Student: What surface does this nanobody cover on its target, an anti-sigma factor antagonist from Candidatus Glassbacteria? Here are the sequences.

Target: MTITTHEIDDIAVAEVKGQINFQNTQTLKDLFCELEAKNHKAIVVDLKETEYIDGFGLSVLVNISRNVYKGGGRLSLTSLNRELQRIFSKTKLDRWFDIYETQEEACRSLLKNRSKAAKTA

Starting nanobody: QVQLQESGGGLVQPGGSLRLSCAASGSTEDILFMGWYRQAPGKQREPVAISFAGDVFSYAEPVKGRFTISRDNAQNKVYLQMNSLKPEDTAVYYCWLLDLEDGPDSWGQGTQVTVSS

Backbone model:
């Protein structure tokens, strides 16, 4: 698993390549600890090059998203391949996560939702 | 709130078997993940086996082929059948769950498993 990060208008973008599984979930947790330490409140996880996610990977993504929301932030997923779409649909995670087709759509939504969350919280 | 009760730990010889069980009670709607973590002396807590969506299972590599997780959806119980136990499996085993509603993870108090001659 390889993770590349960059920023778009203060939004942290993590591009995940390969598989998210038992052997590498700690790498993902460590990344999000770093993003939190840098005070990134809006995060996009781009799964365009993510081939597969096992149950450990899914549970970590859920937990990371919940921790981001508790800290006043927002997290979105993008570019799920067909296999990932099946897994998310079977587990109903496609209704739980904010999922978009492109990074641009996710970033636009995060900026809009961040503004709304601050007003309604 | 969800409360977890583990049972089935104990002392067993290498090569032996144990079956752990965990019952979830309370507000058990929308439980997506149930499973088992373990913590050996001097180590961090690590995942062992996860059941998600009731019928999809994942295992940590050290236990594949030896441990089997199963779930009773009607009773909100999860089981861990541990076969071919090794001294390296000695740990406190924790039942764990994660639901999709806003709230923290739920953890049991743990049950000791000791594999020794």
């Amino acid at each position: 698993m390889t993770i590349t990060t960059h920023e778009i208008d203060d939004i942290a973008v993590a591009e995940v390549k390969g598989q998210i599984n038992f052997q590498n979930t700690q790498t993902l947790k460590d990344l999000f600890c770093e993003l939190e330490a840098k005070n990134h409140k809006a995060i996009v996880v781009d799964l365009k090059e993510t081939e597969y996610i096992d149950g450990f990977g899914l549970s970590v993504l859920v937990n990371i998203s919940r921790n981001v929301y508790k800290g006043g932030g927002r997290l979105s997923l993008t570019s799920l391949n067909r296999e990932l779409q099946r897994i998310f649909s079977k587990t109903k995670l496609d209704r739980w996560f904010d999922i978009y087709e492109t990074q641009e759509e996710a970033c636009r939504s995060l900026l809009k939702n961040r503004s709304k969350a601050a007003k309604t919280a | 709130q969800v409360q977890l009760q583990e049972s089935g730990g104990g002392l067993v010889q290498p090569g032996g078997s144990l079956r752990l069980s965990c019952a979830a009670s309370g507000s058990t709607e929308d439980i997506l993940f149930m499973g088992w973590y373990r913590q050996a002396p001097g180590k961090q807590r690590e995942p062992v086996a996860i059941s998600f969506a009731g019928d999809v299972f994942s295992y940590a590599e050290p236990v594949k082929g030896r441990f089997t997780i199963s779930r009773d959806n009607a009773q909100n119980k999860v089981y861990l059948q541990m076969n071919s136990l090794k001294p390296e499996d000695t740990a406190v085993y924790y039942c764990w769950l994660l639901d999709l509603e806003d709230g923290p993870d739920s953890w049991g108090q743990g049950t000791q498993v000791t594999v020794s001659s």

Tutor: It covers a largely hydrophobic patch of helices and loops. Binder CDR2 lies against target Gly55, Phe56, Leu58 and Thr91, CDR1 reaches Leu58, Ser59 and Leu93, and CDR3 meets Val62, Arg66 and Trp96. The framework rests on target Phe22 and Phe56. Numbering is sequential along each chain, with no antibody scheme. All structures and binding effects here come from evaluating computer models, not from measurement.

Student: Binder Val56 only grazes target Lys90. What does Val56Phe do?

Tutor: It is predicted to improve binding, and joins the working design. The ring packs against target Lys90 and Thr91, probably covering surface that valine is too short to reach. Binder Tyr37 also meets the target's own Phe56, while binder Leu100 loses a backbone hydrogen bond to target Trp96.

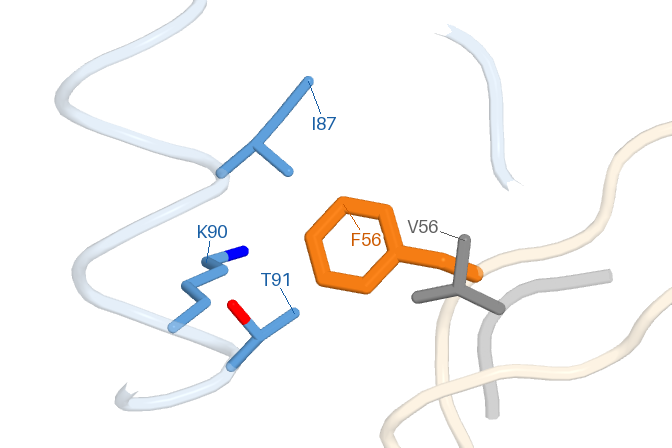
Val56Phe beside target Ile87, Lys90 and Thr91, with the old side chain gray, the new one orange and target residues blue. Each close-up shows one of several predicted models, with close polar atoms joined by dashes; some don't hold up in repeat predictions, and the text doesn't count them.

Student: Next come Ser58Lys, Asp99Ala and Gly103Phe. Binder Ser58 touches target Asp54 and Phe56 and hydrogen-bonds to the Gly55 backbone; the other two bond to target Arg66 through their backbones.

Tutor: Predicted binding is sharply reduced, and no reliable bound arrangement emerges. Lysine may be too long for the serine's place, but the replacements cannot be judged separately.

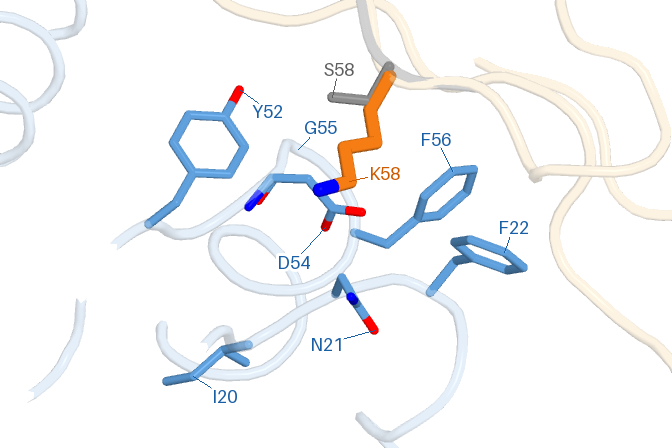
Ser58Lys laid onto the earlier design's pose, near target Asp54, Gly55 and Phe56.

Student: What about Asp105Glu, where the binder's aspartate hydrogen-bonds to target Asn63?

Tutor: Predicted binding is essentially unchanged, so Asp105 stays. Glutamate hardly reaches Asn63, suggesting that this hydrogen bond contributes little.

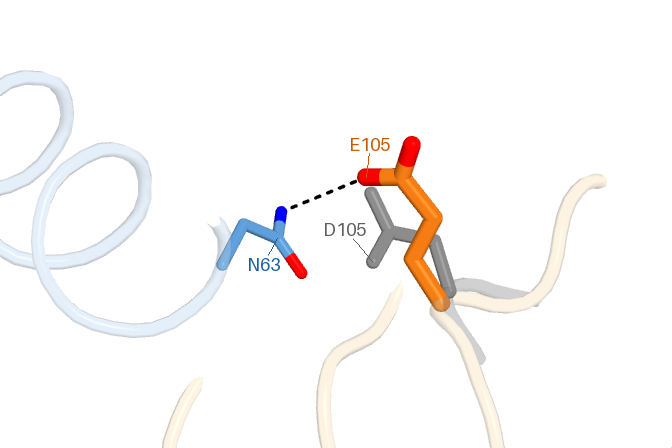
Asp105Glu beside target Asn63.

Student: And Phe33Trp, Leu98Met and Leu100Phe? On the target, the old phenylalanine contacts Leu58, Ser59 and Val62, the first leucine Ser59, Val62 and Asn63, and the second Val62, Leu93 and Trp96.

Tutor: This variant underperforms badly in silico. Tryptophan touches target Leu93 instead, methionine keeps only Val62, and the new phenylalanine only Trp96. All remain hydrophobic, so shape is the likelier problem.

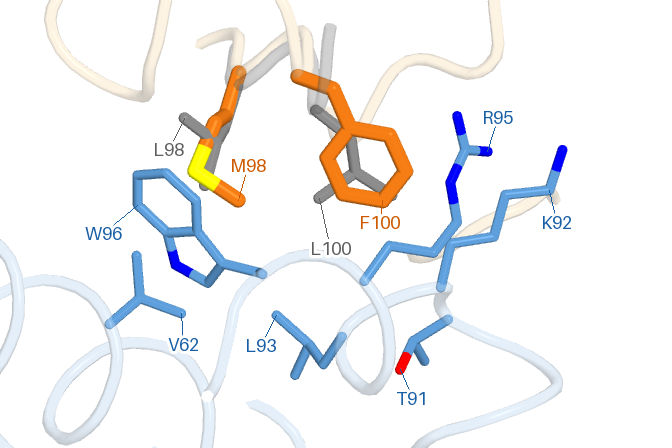
Leu100Phe and Leu98Met near target Val62, Leu93 and Trp96, with the old binder laid onto the new pose.

Student: Suppose we combine Leu100Tyr, Asp102Gln and Gly103Tyr. Binder Leu100 has those hydrophobic contacts, Asp102 skims target Arg66, and Gly103's backbone bonds to it.

Tutor: Predicted binding is about the same, and none is kept. Binder Tyr100 lies against target Val62, Arg66 and Trp96, and binder Tyr103 against Arg66 and Lys70. Arg66 also gains a backbone bond from the glutamine and a salt bridge from binder Asp105. This loop seems to accommodate rings without profiting from them.

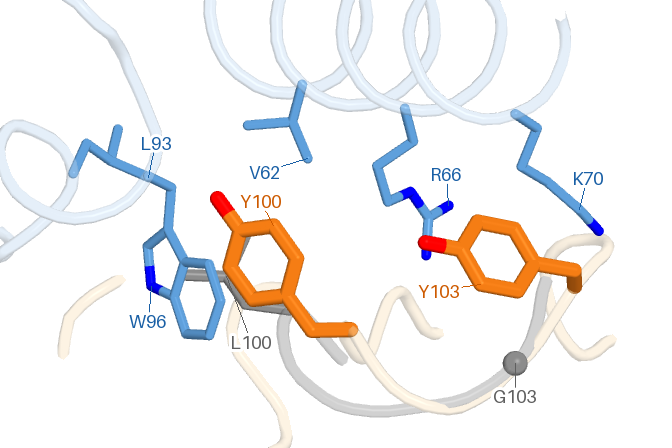
Leu100Tyr and Gly103Tyr among target Val62, Arg66, Lys70 and Trp96.

Student: How about Phe56Glu, Trp96Asp and Leu100Met? Binder Phe56 rests on target Lys90 and Thr91, binder Trp96 on target Ser59, and binder Leu100 on target Val62, Leu93 and Trp96.

Tutor: Together they are predicted to impair binding. Glutamate forms salt bridges with target Arg86 and Lys90, but the aspartate and methionine find no lasting partners. Charge pairs exposed to water may not repay the lost packing.

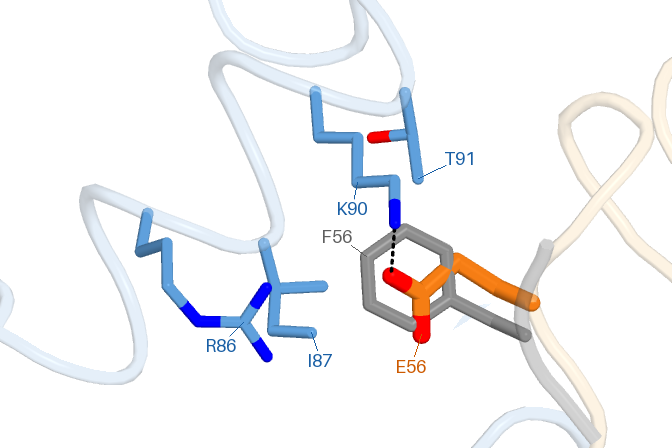
Phe56Glu near target Arg86, Lys90 and Thr91.

Student: Then Phe56Ile, Asp99Leu and Gly103Met, replacing that same binder ring and the residues whose backbones bond to target Arg66?

Tutor: The variant underperforms in silico. Isoleucine scarcely reaches target Thr91, and leucine loses the Arg66 bond, although methionine keeps its own. Either loss could contribute.

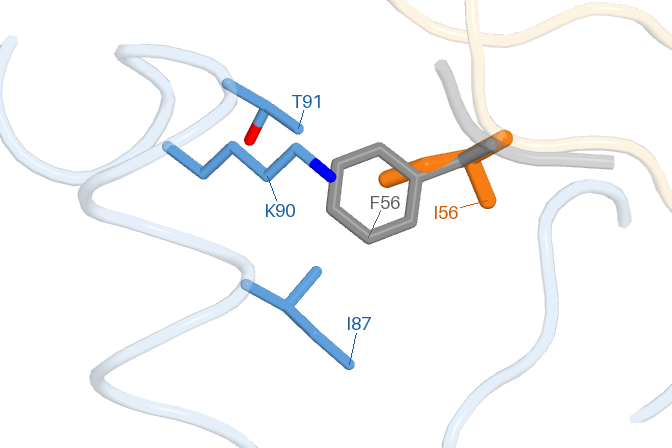
Phe56Ile near target Ile87, Lys90 and Thr91.

Student: Binder Asp55 has no consistent contact with the target. What happens with Asp55Ser?

Tutor: Predicted binding barely moves, so the working design stands. Serine finds no partner either, which probably explains it.

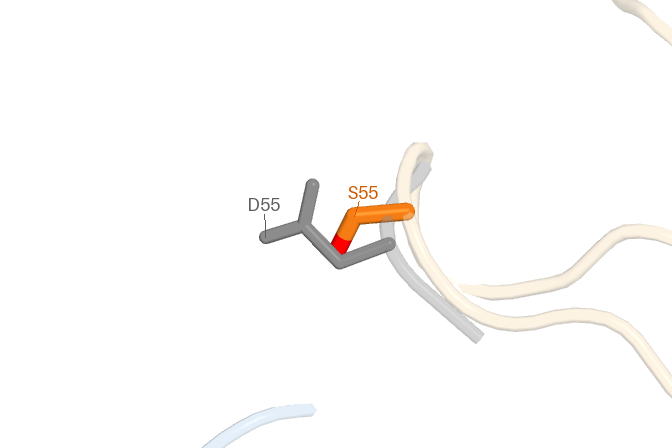
Asp55Ser, with no target residue close enough to be drawn.

Student: Consider Leu32Ile, Phe52Glu and Ala53Asn. The binder's leucine touches target Leu93, its phenylalanine Gly55, Leu58 and Thr91, and its alanine Thr91.

Tutor: Predicted binding is reduced. Glutamate retains only target Thr91, isoleucine merely brushes that residue, and asparagine loses contact. A charge facing the nonpolar surface around target Leu58 is a plausible cost, though not an isolated one.

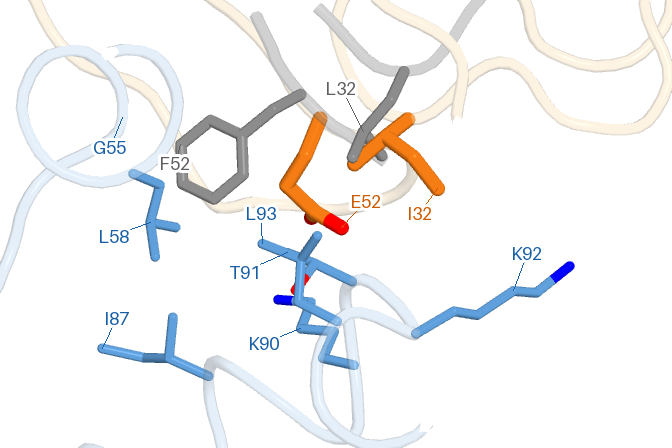
Phe52Glu and Leu32Ile near target Gly55, Leu58, Thr91 and Leu93.

Student: What of Phe33Leu, Phe56Trp and Leu100Glu? The outgoing side chains cover, in turn, target Leu58, Ser59 and Val62; Lys90 and Thr91; and Val62, Leu93 and Trp96.

Tutor: They are predicted to impair binding severely. Tryptophan spreads further, adding target Asp54, Gly55, Leu58 and Ile87. However, binder Leu33 misses target Leu58, and glutamate keeps only Trp96. Broader contact in one place may not offset poorer fit elsewhere.

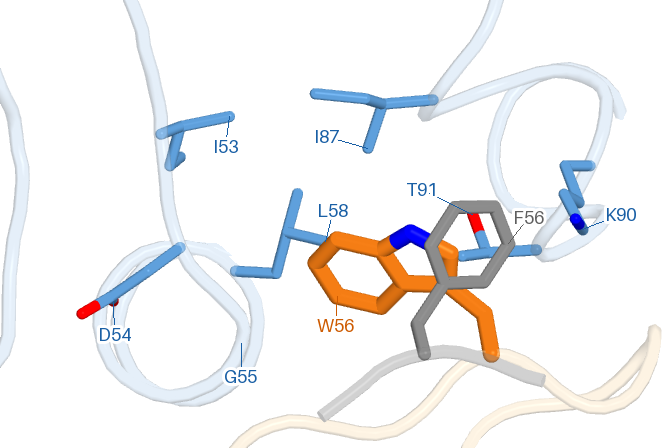
Phe56Trp among target Asp54, Gly55, Leu58, Ile87, Lys90 and Thr91.

Student: Now Ser58Met, Leu98Phe and Asp99Leu. The binder's serine bonds to the target Gly55 backbone, its leucine touches target Ser59, Val62 and Asn63, and its aspartate's backbone holds Arg66.

Tutor: Predicted binding is greatly reduced, with no trustworthy pose to inspect. The earlier variant without a reliable pose also changed binder Ser58 and Asp99, so suspicion falls on both.

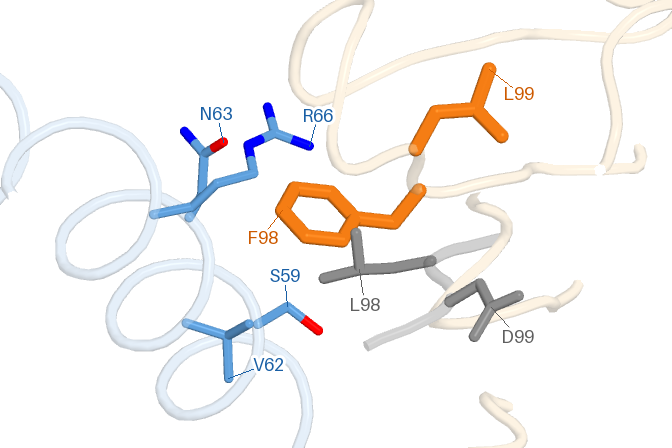
Leu98Phe and Asp99Leu near target Ser59, Val62, Asn63 and Arg66.

Student: And Leu98Phe with Leu32Gln and Asp102Tyr? Binder Leu98 starts with the same contacts, Leu32 touches target Leu93, and Asp102 grazes Arg66.

Tutor: Predicted binding holds about level, and nothing is adopted. The phenylalanine sits against target Val62, Asn63 and Arg66, glutamine loses contact, and tyrosine remains marginal. Leu98Phe therefore seems unlikely to explain the previous result by itself.

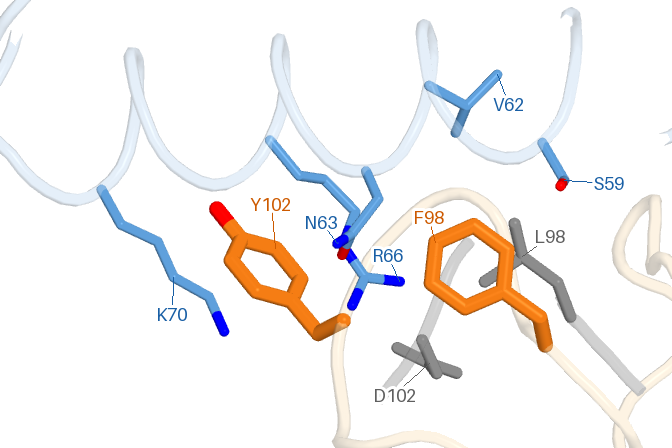
Leu98Phe and Asp102Tyr near target Val62, Asn63, Arg66 and Lys70.

Student: What about Met34Val, Phe52Val and Asp55Ser? Binder Phe52 contacts target Gly55, Leu58 and Thr91, while the other two have no steady partners.

Tutor: This variant outperforms the working design by a wide margin in silico, and all three replacements carry forward. Binder Val52 keeps the ring's partners, and Val34 makes no steady contact. Binder Ser55 now packs against target Lys90, with hydrogen bonds involving both backbones. Binder Phe56 extends to target Asp54, Gly55 and Leu58.

Since Asp55Ser alone made little difference, the smaller valine at binder position 52 may let CDR2 settle closer. That is an inference, as neither valine is tested alone.

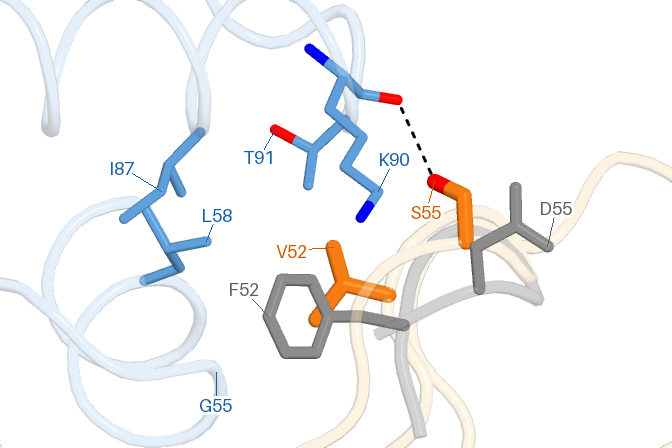
Phe52Val and Asp55Ser near target Gly55, Leu58, Lys90 and Thr91.

Student: Binder Glu101 has no persistent target contact in this design. What does Glu101Arg do?

Tutor: It leaves predicted binding practically unchanged and is set aside. Arginine also lacks a partner, so the reversed charge probably goes unfelt.

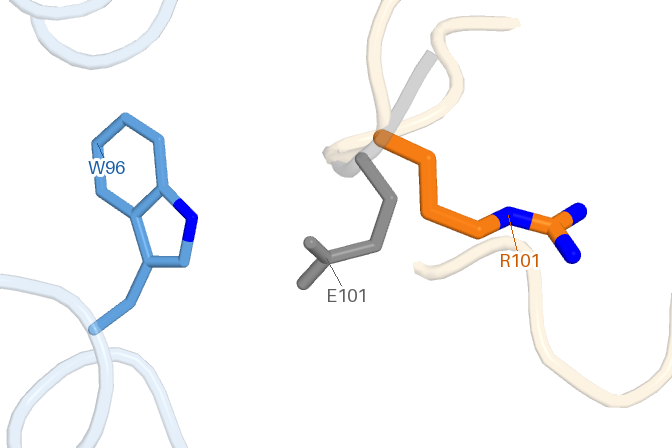
Glu101Arg near target Trp96.

Student: And Ser58Pro? Binder Ser58 still touches target Asp54 and Phe56 and bonds to the Gly55 backbone.

Tutor: That single replacement is predicted to impair binding greatly. Proline touches target Gly55 but cannot donate a hydrogen bond, and binder Ser55 loses part of its hold on target Lys90. Taken with the lysine and methionine variants, this suggests a site suited to a small hydroxyl side chain.

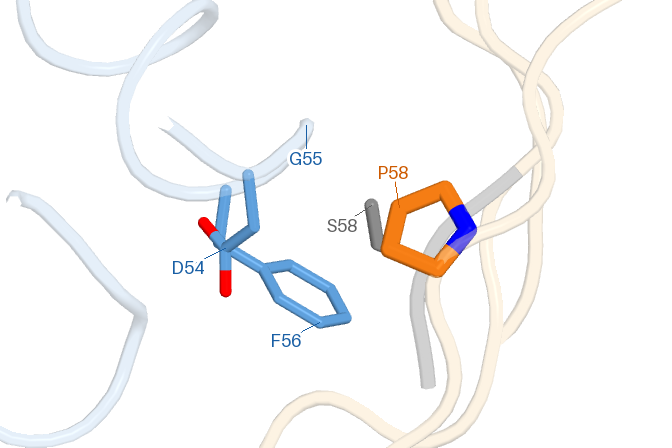
Ser58Pro beside target Asp54, Gly55 and Phe56.

Student: How does Phe33Arg fare, replacing the binder ring that lies on target Leu58, Ser59 and Val62?

Tutor: It underperforms heavily in silico. Arginine hydrogen-bonds to target Asn63 and the Ser59 backbone and still touches Val62, but gives up Leu58. The tryptophan and leucine variants lose that contact too, so phenylalanine's particular fit probably matters more than added hydrogen bonds.

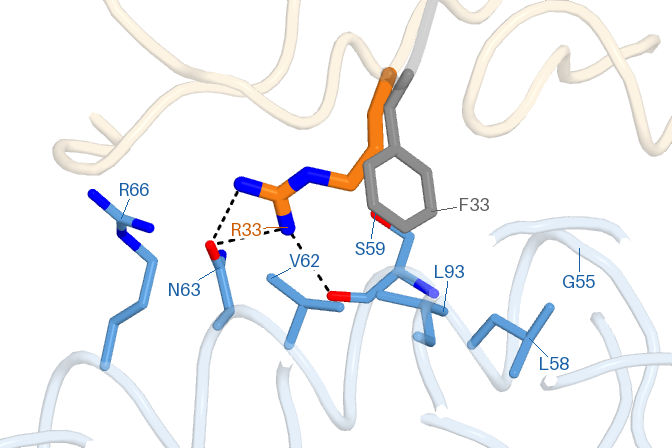
Phe33Arg near target Leu58, Ser59, Val62 and Asn63.

Student: Binder Leu100 now rests on target Val62 and Trp96. What follows from Leu100Gly?

Tutor: Predicted binding is roughly unchanged, and leucine stays. Glycine trades the packing for a backbone hydrogen bond to target Trp96. The leucine appears dispensable, which cautions against blaming this position for the earlier combined losses.

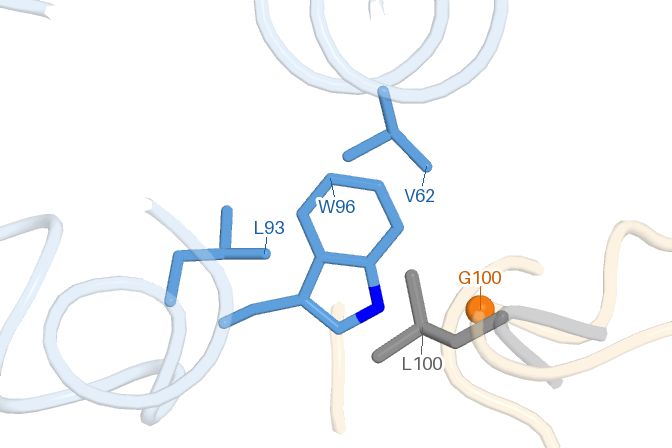
Leu100Gly near target Val62, Leu93 and Trp96.

Student: And Asp102Glu, where the binder's aspartate only skims target Arg66?

Tutor: Predicted binding is much the same, so it is not taken up. Glutamate is just as peripheral, and the extra length apparently adds nothing.

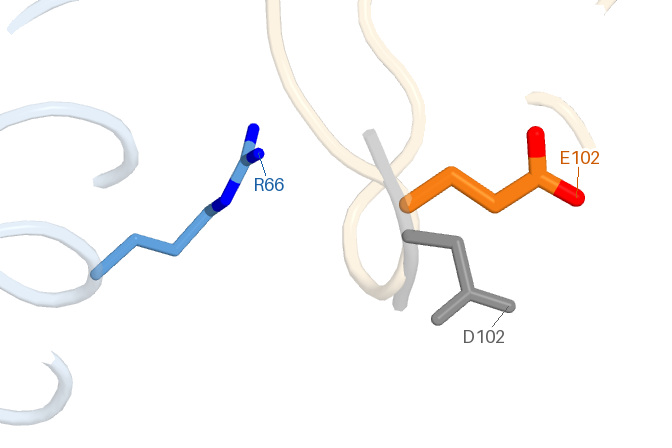
Asp102Glu near target Arg66.

Student: Take Ser55Thr, Phe56Leu and Leu98Glu. The binder's serine bonds to target Lys90, its phenylalanine covers Asp54, Gly55, Leu58, Ile87 and Thr91, and its leucine touches Asn63.

Tutor: The combination is predicted to impair binding. Threonine preserves the bonds to target Lys90, and glutamate gains a hydrogen bond to Ser59 and a salt bridge with Arg66. But binder Leu56 reaches only target Thr91, and binder Gly103 loses its Arg66 bond. The lost aromatic packing is a likely contributor.

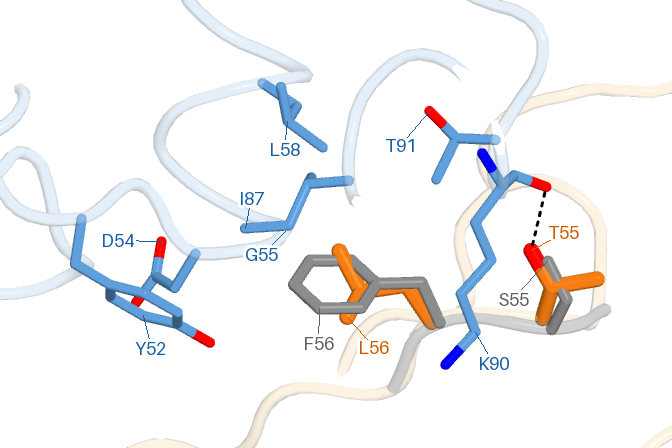
Phe56Leu and Ser55Thr near target Asp54, Leu58, Ile87, Lys90 and Thr91.

Student: Which design is best overall, then?

Tutor: The one carrying Met34Val, Phe52Val, Asp55Ser and Val56Phe. It far outperforms the starting nanobody in silico, and its interface is modelled with confidence.

Final nanobody: QVQLQESGGGLVQPGGSLRLSCAASGSTEDILFVGWYRQAPGKQREPVAISVAGSFFSYAEPVKGRFTISRDNAQNKVYLQMNSLKPEDTAVYYCWLLDLEDGPDSWGQGTQVTVSS

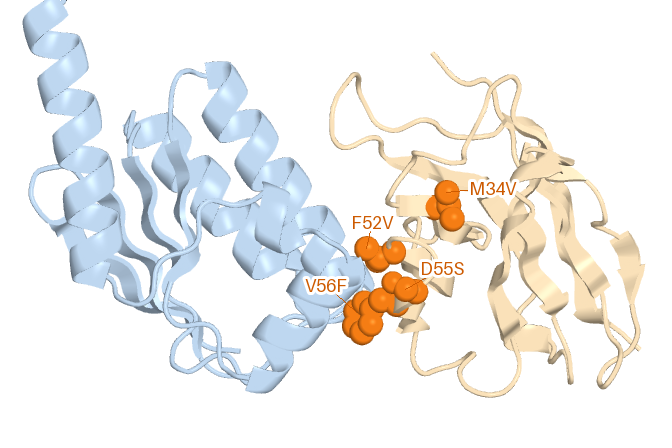
The whole final complex, with the target pale blue, the binder pale orange and side chains that differ from the start as orange spheres.

Student: So what does this target want from a binder?

Tutor: The predictions favor close packing around target Gly55, Leu58 and Thr91. That means phenylalanine at binder 33 over target Leu58, Ser59 and Val62, phenylalanine at binder 56 reaching Ile87 and Thr91, and serine at binder 58 bonding to the target Gly55 backbone. They also favor a compact hydrophobic valine at binder 52 together with a small hydroxyl residue at 55 against target Lys90, a pairing seen only alongside binder Val34.

The framework keeps covering target Phe22 and Phe56, and the backbones of binder Asp99 and Gly103 hold target Arg66. Binder positions 100, 101, 102 and 105 tolerate individual replacements without predicted gain. Avoid proline or long side chains at binder 58, shrinking the ring at binder 56, and trading well-fitted hydrophobic packing for charge, especially at binder 33.